# Mutations in a minibinder against a Vibrio ArsR/SmtB family transcription factor

The target was an ArsR/SmtB family transcription factor from Vibrio.

Target sequence: MNLKIKPELDYVFMALNDETRRAIVHQLAKGECAVKDFDLPNPLSKSAVTKHLKILERAGLLRRNIVGREHICSLNREPIVAINQWLSIFEPSWDDSEEALTAYMDMQLQEN

Starting binder sequence: SRIERLFRKIQDKYRLLVLMARYLSRQAENIKKMPPEERPEEERRLEAYTNLYWSFLDEFFRLPIEYFRALRRERRRRRRRSS

Computed backbone of the complex, before any changes:
């Protein structure tokens, strides 16, 4: 059992605690992507994109490879597996009533 | 304790998110089977629930962060006391 390269889970959650970084991860889940080709929900400067990529890289979620003149980003799934394993301890063991769920959501929409 | 309160919050919110995601997925499939004239109202409802889901998801990620930080602070406190 080798635990030497396991990041702290809070660093992974911190990296995912941003809409733009979640969008980047989602695109990389579909395949490798050049830095210039990310389709992000809000327009960002090059420096803002670079900061997001560094945060993901430090969390171990993003790998960067230079192919010719392009910087190709790929997803490292290992930290995602780790947080999914941890979150599985909270998974529901039984279906709740659909009526109760929709009633709750309707109340939440009214309060907002 | 704070650690226990954070754990329960994570448990409650994660369970809710899972149930919401399952419901939204089922309703998206059900809408595809509806006559076209019935879809617009159900699509509006589904969109509102989906937006609520994303709002809850955005709020959710802070809870594990706070939880693991609280655990780290507690481990440091225990080491200082035992030394």
């Amino acid at each position: 059992m080798n635990l030497k390269i396991k990041p702290e889970l809070d660093y992974v959650f911190m990296a995912l605690n941003d809409e733009t970084r979640r969008a980047i991860v989602h695109q990389l889940a579909k395949g490798e992507c050049a830095v210039k080709d990310f389709d992000l929900p809000n327009p960002l400067s090059k420096s803002a994109v670079t900061k997001h990529l560094k945060i993901l890289e430090r969390a171990g979620l993003l790998r960067r490879n230079i192919v010719g003149r392009e910087h190709i980003c790929s997803l490292n799934r290992e930290p995602i597996v780790a947080i999914n394993q941890w979150l599985s301890i909270f998974e529901p063991s039984w279906d709740d009533s659909e009526e109760a769920l929709t009633a709750y959501m309707d109340m939440q929409l009214q309060e907002n | 304790s704070r650690i226990e309160r954070l754990f329960r919050k994570i448990q409650d919110k994660y369970r809710l998110l899972v149930l919401m995601a399952r419901y939204l997925s089922r309703q998206a499939e059900n809408i595809k089977k509806m006559p076209p004239e019935e879809r617009p109202e159900e699509e509006r409802r589904l969109e509102a629930y989906t937006n609520l889901y994303w709002s809850f998801l955005d709020e959710f990620f802070r809870l594990p962060i706070e939880y693991f930080r609280a655990l780290r602070r507690e481990r440091r406190r225990r080491r200082r006391r035992s030394s």

Nothing was measured in a laboratory: every structure and outcome here was computed.

## Tyr14Asp and Phe60Tyr

Tyr14Asp with Phe60Tyr shifted predicted binding sharply downward from the starting design. Binder Tyr14 had lain against target Leu87 and Phe90, and binder Phe60 against Leu87. The mutant could not be placed reliably on the target. A charge and a hydroxyl may have suited this nonpolar patch poorly, but their effects were not separated.

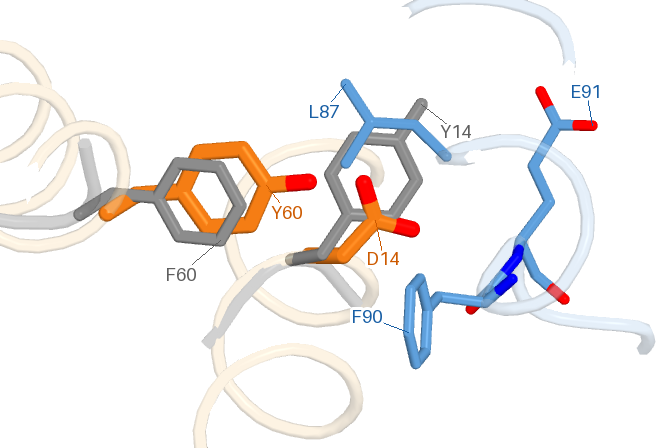
Tyr14Asp and Phe60Tyr laid onto the earlier design's pose near target Leu87, Phe90 and Glu91, with old side chains gray, new ones orange and target residues blue. Only one of the repeated predictions is pictured each time, with dashes for its possible hydrogen bonds; the text counts only contacts that most of the models share.

## Pro64Ala and Ile65Val

The Pro64Ala/Ile65Val mutant was expected to bind more avidly, and it became the running best. In the binder's second helix, Ala64 kept proline's contact with target Phe13 but not Trp86, while Val65 retained isoleucine's contacts with target Phe13, Met14 and Asn17. Binder Phe60 also reached Phe13, and binder Leu19 left target Pro92. Removing a proline may have steadied the helix, although neither mutation was tested alone.

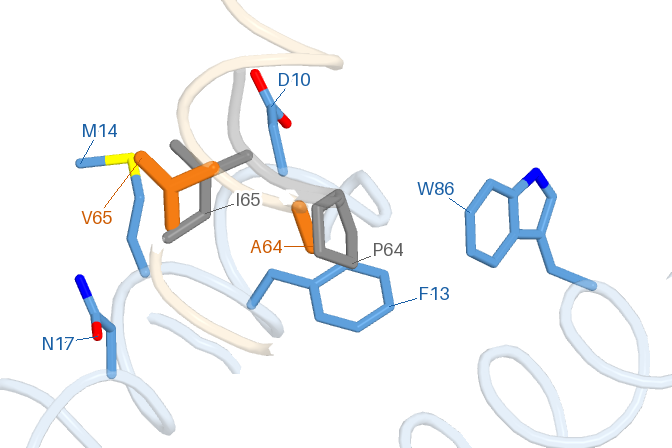
Pro64Ala and Ile65Val with target Asp10, Phe13, Met14, Asn17 and Trp86.

## Arg15Leu, Phe60Leu and Arg72Glu

As a result of Arg15Leu, Phe60Leu and Arg72Glu, much predicted affinity was lost, and no dependable complex emerged. Binder Arg15 had hydrogen-bonded to the backbone of target Glu91, Phe60 had touched target Phe13 and Leu87, and Arg72 had formed a salt bridge with target Asp10. The mutations removed a hydrogen-bond donor, replaced a ring and reversed a complementary charge, any of which could have contributed.

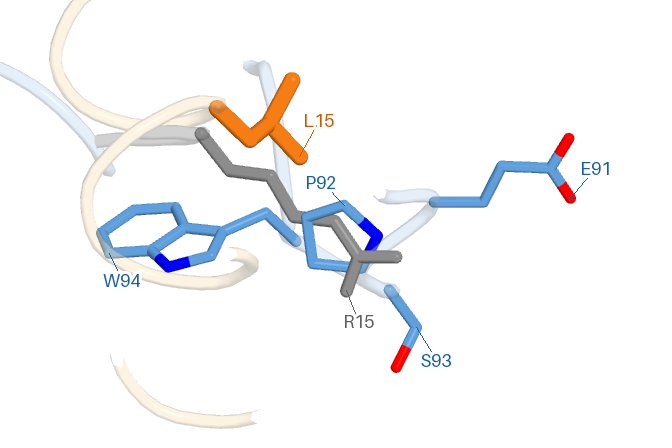
Arg15Leu with target Glu91, Pro92, Ser93 and Trp94.

## Ile10Ser and Gln11Met

Per the model, Ile10Ser with Gln11Met probably lowered affinity. In the binder's first helix, Ile10 had rested against target Trp86 and Phe90, whereas Ser10 made no lasting contact. Gln11 had touched Phe90 in the starting design, and Met11 reached target Trp86, Leu87 and Phe90, while binder Phe7 lost target Ile89. Methionine's wider reach may not have compensated for a small polar residue facing the aromatic rings.

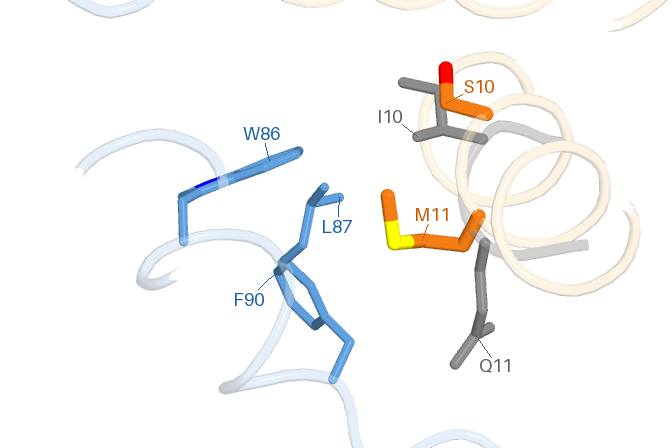
Ile10Ser and Gln11Met with target Trp86, Leu87 and Phe90.

## Arg69Trp

With Arg69Trp in place, predicted binding was about the same as for the running best, and the mutation was not kept. Binder Arg69 had only grazed target Met14, and tryptophan found no consistent partner. Binder Arg72 gained a salt bridge with target Glu8, without evident benefit. Position 69 appeared peripheral to the interface.

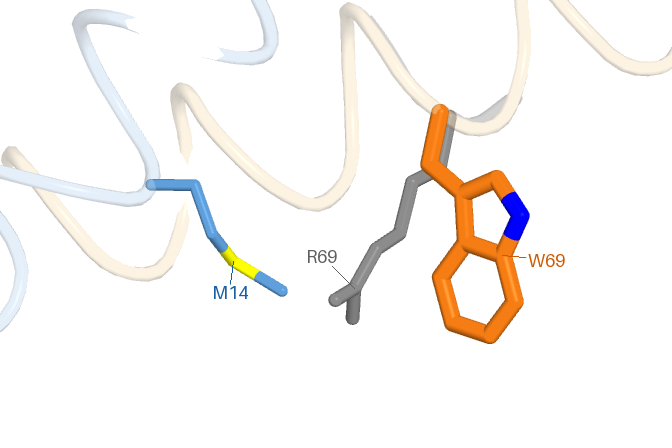
Arg69Trp with target Met14.

## Leu19His, Tyr49Met and Phe61Asp

When edited by Leu19His, Tyr49Met and Phe61Asp, the binder was predicted to bind far less strongly, and its placement became uncertain. Binder Leu19 had touched target Leu101. Tyr49 had covered target Thr102, Met105 and Leu109 and hydrogen-bonded to Asp106, while Phe61 had sat among target Phe13, Leu16, Asn17 and Arg22. Polar groups replaced nonpolar ones at 19 and 61, and methionine lacked tyrosine's hydroxyl, so no single cause could be assigned.

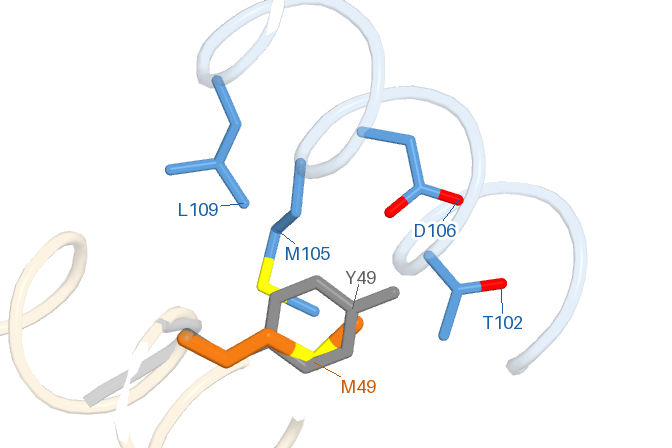
Tyr49Met laid onto the earlier design's pose near target Thr102, Met105, Asp106 and Leu109.

## Leu16Phe

For Leu16Phe, the direction of predicted binding was downward. Both leucine and phenylalanine at this position in the binder's first helix contacted target Tyr104, so the contacts did not explain the decline. The larger, more rigid side chain may have fitted less comfortably.

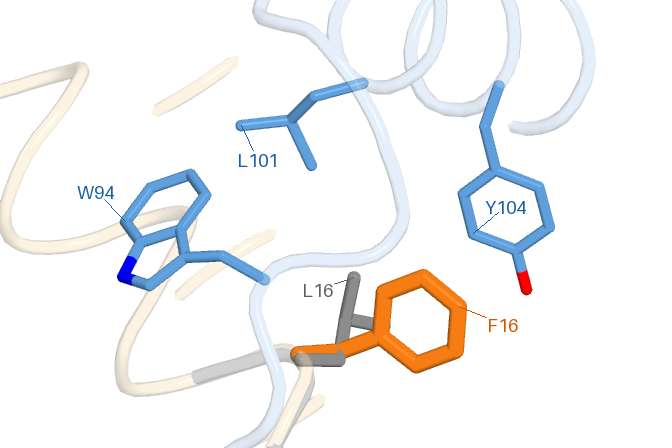
Leu16Phe with target Trp94, Leu101 and Tyr104.

## Phe7Trp

The Phe7Trp mutant was expected to bind less avidly than the running best. Binder Phe7 had nestled against target Trp86, Ile89 and Phe90. Tryptophan kept the aromatic partners but lost Ile89, and binder Val65 lost target Phe13. The bulkier indole probably matched this hydrophobic surface less well than a phenyl ring.

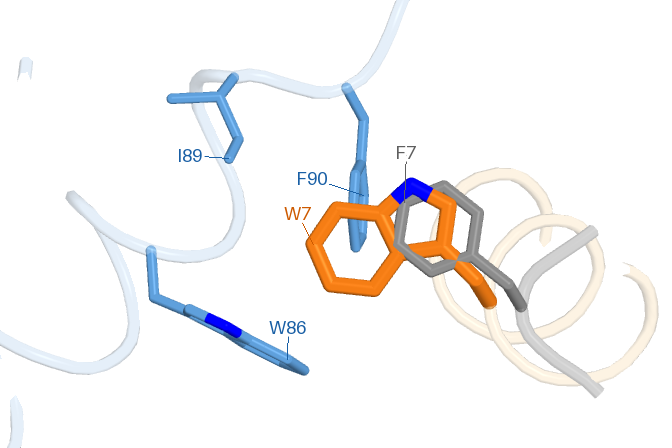
Phe7Trp with target Trp86, Ile89 and Phe90.

## Leu57Phe and Phe68Leu

Leu57Phe and Phe68Leu together resulted in a large loss of predicted affinity, leaving no credible binding arrangement. Binder Leu57 had touched target Arg22, and binder Phe68 had spanned target Leu9, Asp10, Phe13 and Trp86. Leucine may have been too small to bridge those residues, although crowding at position 57 was also possible.

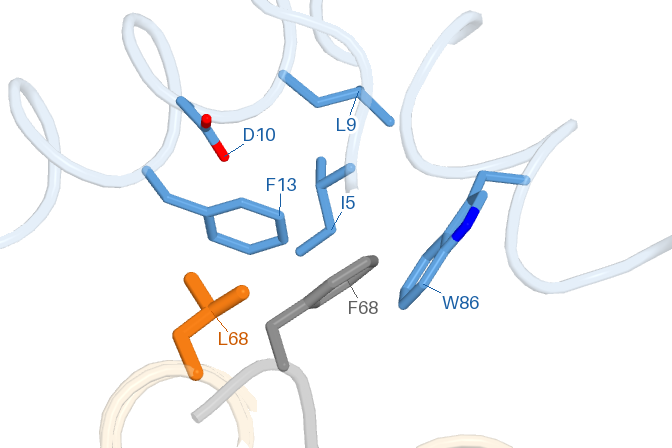
Phe68Leu with target Ile5, Leu9, Asp10, Phe13 and Trp86.

## Phe61His

According to the model, Phe61His probably lowered affinity greatly. Binder Phe61 had occupied the site formed by target Phe13, Leu16, Asn17 and Arg22, and with histidine the model settled on no convincing complex. Because this mutation stood alone, it suggested that aromaticity was insufficient and that the site favored the larger, nonpolar phenyl ring.

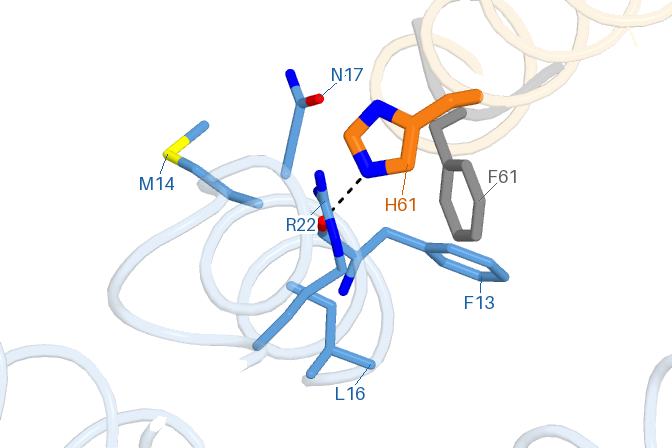
Phe61His with target Phe13, Met14, Leu16, Asn17 and Arg22.

## Ile10Val, Arg15His and Pro36Glu

With Ile10Val, Arg15His and Pro36Glu in place, predicted binding was stronger, and this candidate became the running best. Binder Val10 only brushed target Leu87, where isoleucine had contacted Trp86 and Phe90. His15 gave up arginine's hydrogen bond to the target Glu91 backbone and lay lightly against Pro92 and Trp94. Neither proline nor glutamate at binder position 36 engaged the target steadily.

Binder Tyr14 gained a hydrogen bond to target Asn84, while binder Phe7 lost target Phe90. These contacts did not clearly explain the improvement, and no mutation could be credited individually.

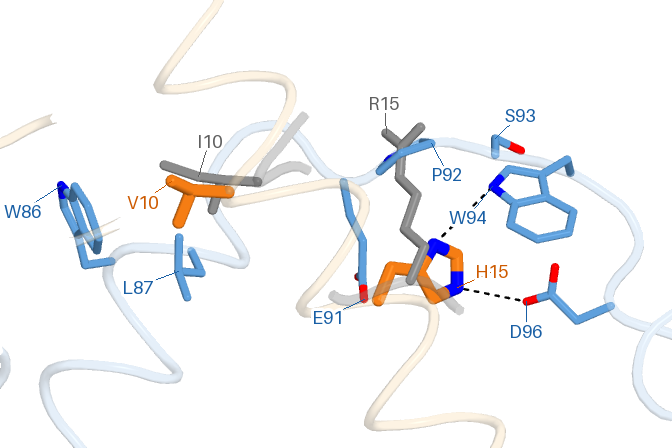
Arg15His and Ile10Val with target Trp86, Leu87, Glu91, Pro92, Ser93, Trp94 and Asp96.

## Leu19Gly, Phe61Trp and Arg62Lys

Once edited by Leu19Gly, Phe61Trp and Arg62Lys, the binder was predicted to bind much less strongly. Binder Leu19 had contacted target Trp94, Asp96 and Leu101, which glycine largely relinquished. Trp61 stayed beside target Phe13, Leu16 and Asn17 and hydrogen-bonded to the backbones of the first two, but lost Arg22, as did binder Leu57. Lys62, like arginine, only skimmed target Asn17. The missing side chain at 19 and the enlarged ring at 61 were both plausible causes.

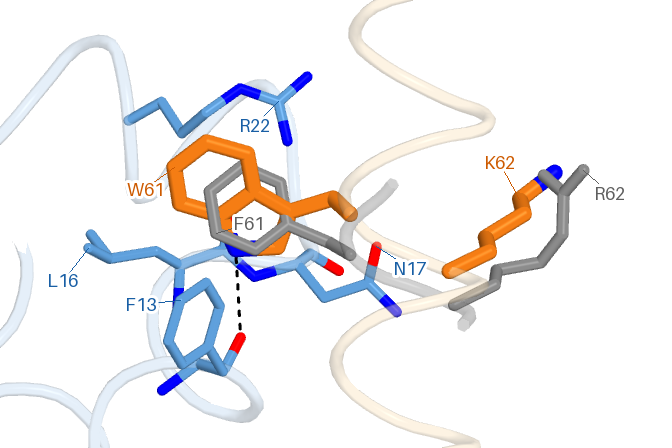
Phe61Trp and Arg62Lys with target Phe13, Leu16, Asn17 and Arg22.

## Tyr14Leu, Leu16Ile and Phe56His

Tyr14Leu, Leu16Ile and Phe56His together sent predicted binding steeply downward. Binder Leu14 kept target Leu87 but lost tyrosine's hydrogen bond to Asn84, while Ile16 retained target Tyr104 and added Trp94. His56 hydrogen-bonded to Tyr104 in place of phenylalanine's packing against target Tyr104 and Gln108. Binder Phe60 also lost Leu87. Reduced hydrophobic coverage may have outweighed the new contacts.

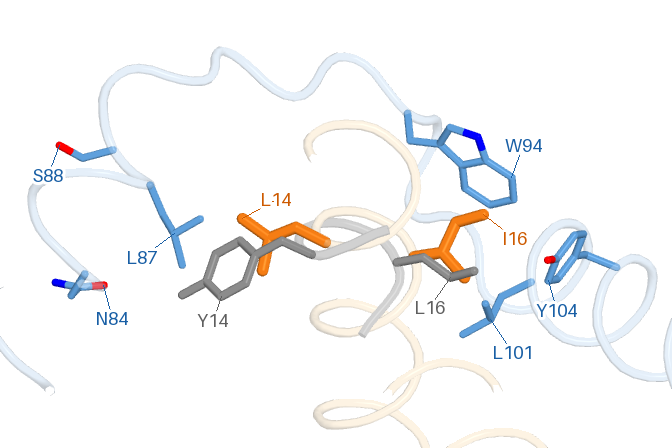
Leu16Ile and Tyr14Leu with target Asn84, Leu87, Ser88, Trp94, Leu101 and Tyr104.

## Gln11Gly

The Gln11Gly mutant was expected to bind more avidly, and it became the running best. Binder Gln11 had hydrogen-bonded to the backbone of target Leu87, whereas glycine made only glancing contact with target Phe90 and Ser93. Binder Phe7 and Val10 both gained contact with Phe90, although the bond between binder Tyr14 and target Asn84 disappeared. Removing the side chain may have let the first helix settle against Phe90, which would also fit the earlier failure of the candidate carrying the longer Met11.

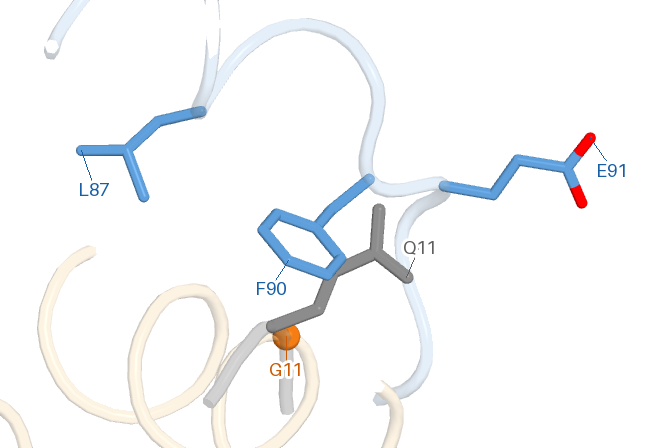
Gln11Gly with target Leu87, Phe90 and Glu91.

## Tyr49Met and Tyr67Pro

As a result of Tyr49Met and Tyr67Pro, predicted affinity fell substantially. Binder Met49 kept target Met105 and Leu109 but lost tyrosine's hydrogen bond to Asp106, which instead formed a salt bridge with binder Arg45. Pro67 lost tyrosine's contact with target Trp86. Binder Phe7 also lost target Ile89, and Val10 lost Trp86 and Phe90. Proline may have distorted the second helix, but its effect was not isolated.

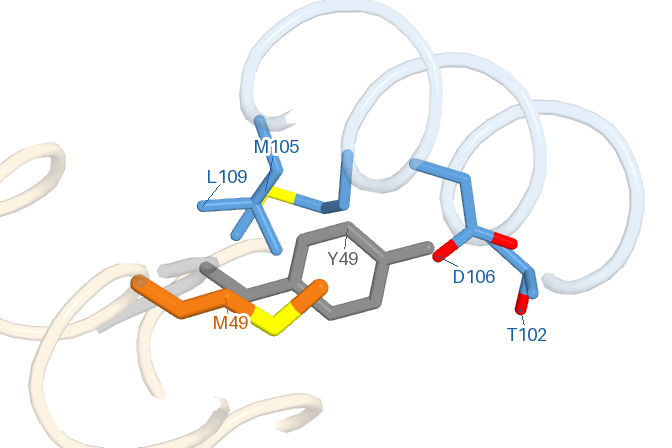
Tyr49Met with target Thr102, Met105, Asp106 and Leu109.

## Phe61Pro

Per the model, Phe61Pro probably caused a large drop in affinity. Proline retained target Leu16 and Asn17 but not phenylalanine's contacts with Phe13 and Arg22. Binder Phe60 also lost Phe13, and binder Val65 lost Asn17. Proline probably underfilled the site and may have disturbed the helix, in keeping with a need for phenylalanine's size and shape.

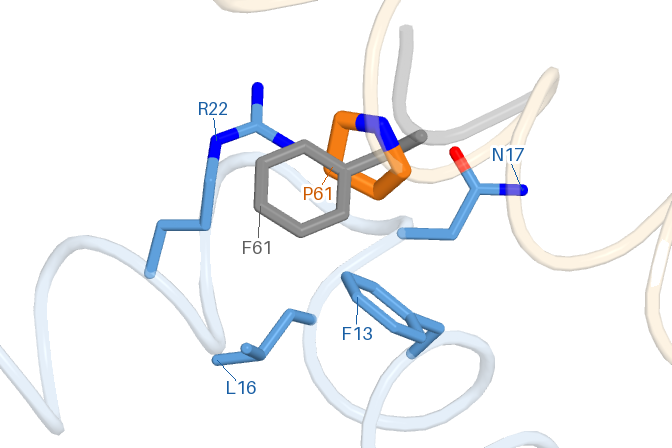
Phe61Pro with target Phe13, Leu16, Asn17 and Arg22.

## The final design and the target's preferences

The best design overall carried Ile10Val, Gln11Gly, Arg15His, Pro36Glu, Pro64Ala and Ile65Val. Its predicted binding was far stronger than that of the starting design, and its interface was modelled with confidence.

Final binder sequence: SRIERLFRKVGDKYHLLVLMARYLSRQAENIKKMPEEERPEEERRLEAYTNLYWSFLDEFFRLAVEYFRALRRERRRRRRRSS

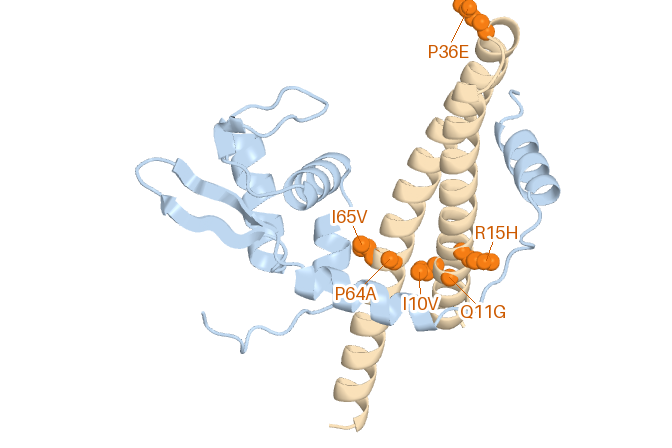
The final complex, with the target pale blue, the binder pale orange and side chains that differ from the start shown as orange spheres.

The predictions favored a largely hydrophobic face across both binder helices. The clearest requirement was binder Phe61, against target Phe13, Leu16, Asn17 and Arg22; every candidate replacing it fared far worse. Single mutations also supported binder Phe7 against target Ile89 and Phe90, binder Leu16 against target Trp94 and Tyr104, and glycine at binder position 11 beside target Phe90.

Evidence from combined mutations was less direct. It favored retaining the binder's aromatic residues: Tyr14 and Phe60 at target Leu87, Tyr67 and Phe68 at Trp86, Phe56 at Tyr104, and Tyr49 at Met105 and Asp106. It also favored leucine at binder position 19 and compact nonpolar residues at 10, 64 and 65. Binder His15 was compatible with the target loop, hydrogen-bonding in the final model to the backbones of Ser93 and Trp94.

Binder Met20, Tyr23 and Leu52 covered target Met105 but were never varied. Salt bridges joined binder Arg26, Asp58 and Arg72 to target Glu98, Arg22 and Asp10, respectively, although none was tested in isolation.

The predictions argued against larger rings at binder positions 7 and 16, polar replacements for hydrophobic interface residues, and prolines in the contact region of the second helix. They favored close nonpolar fit over added bulk or new hydrogen bonds.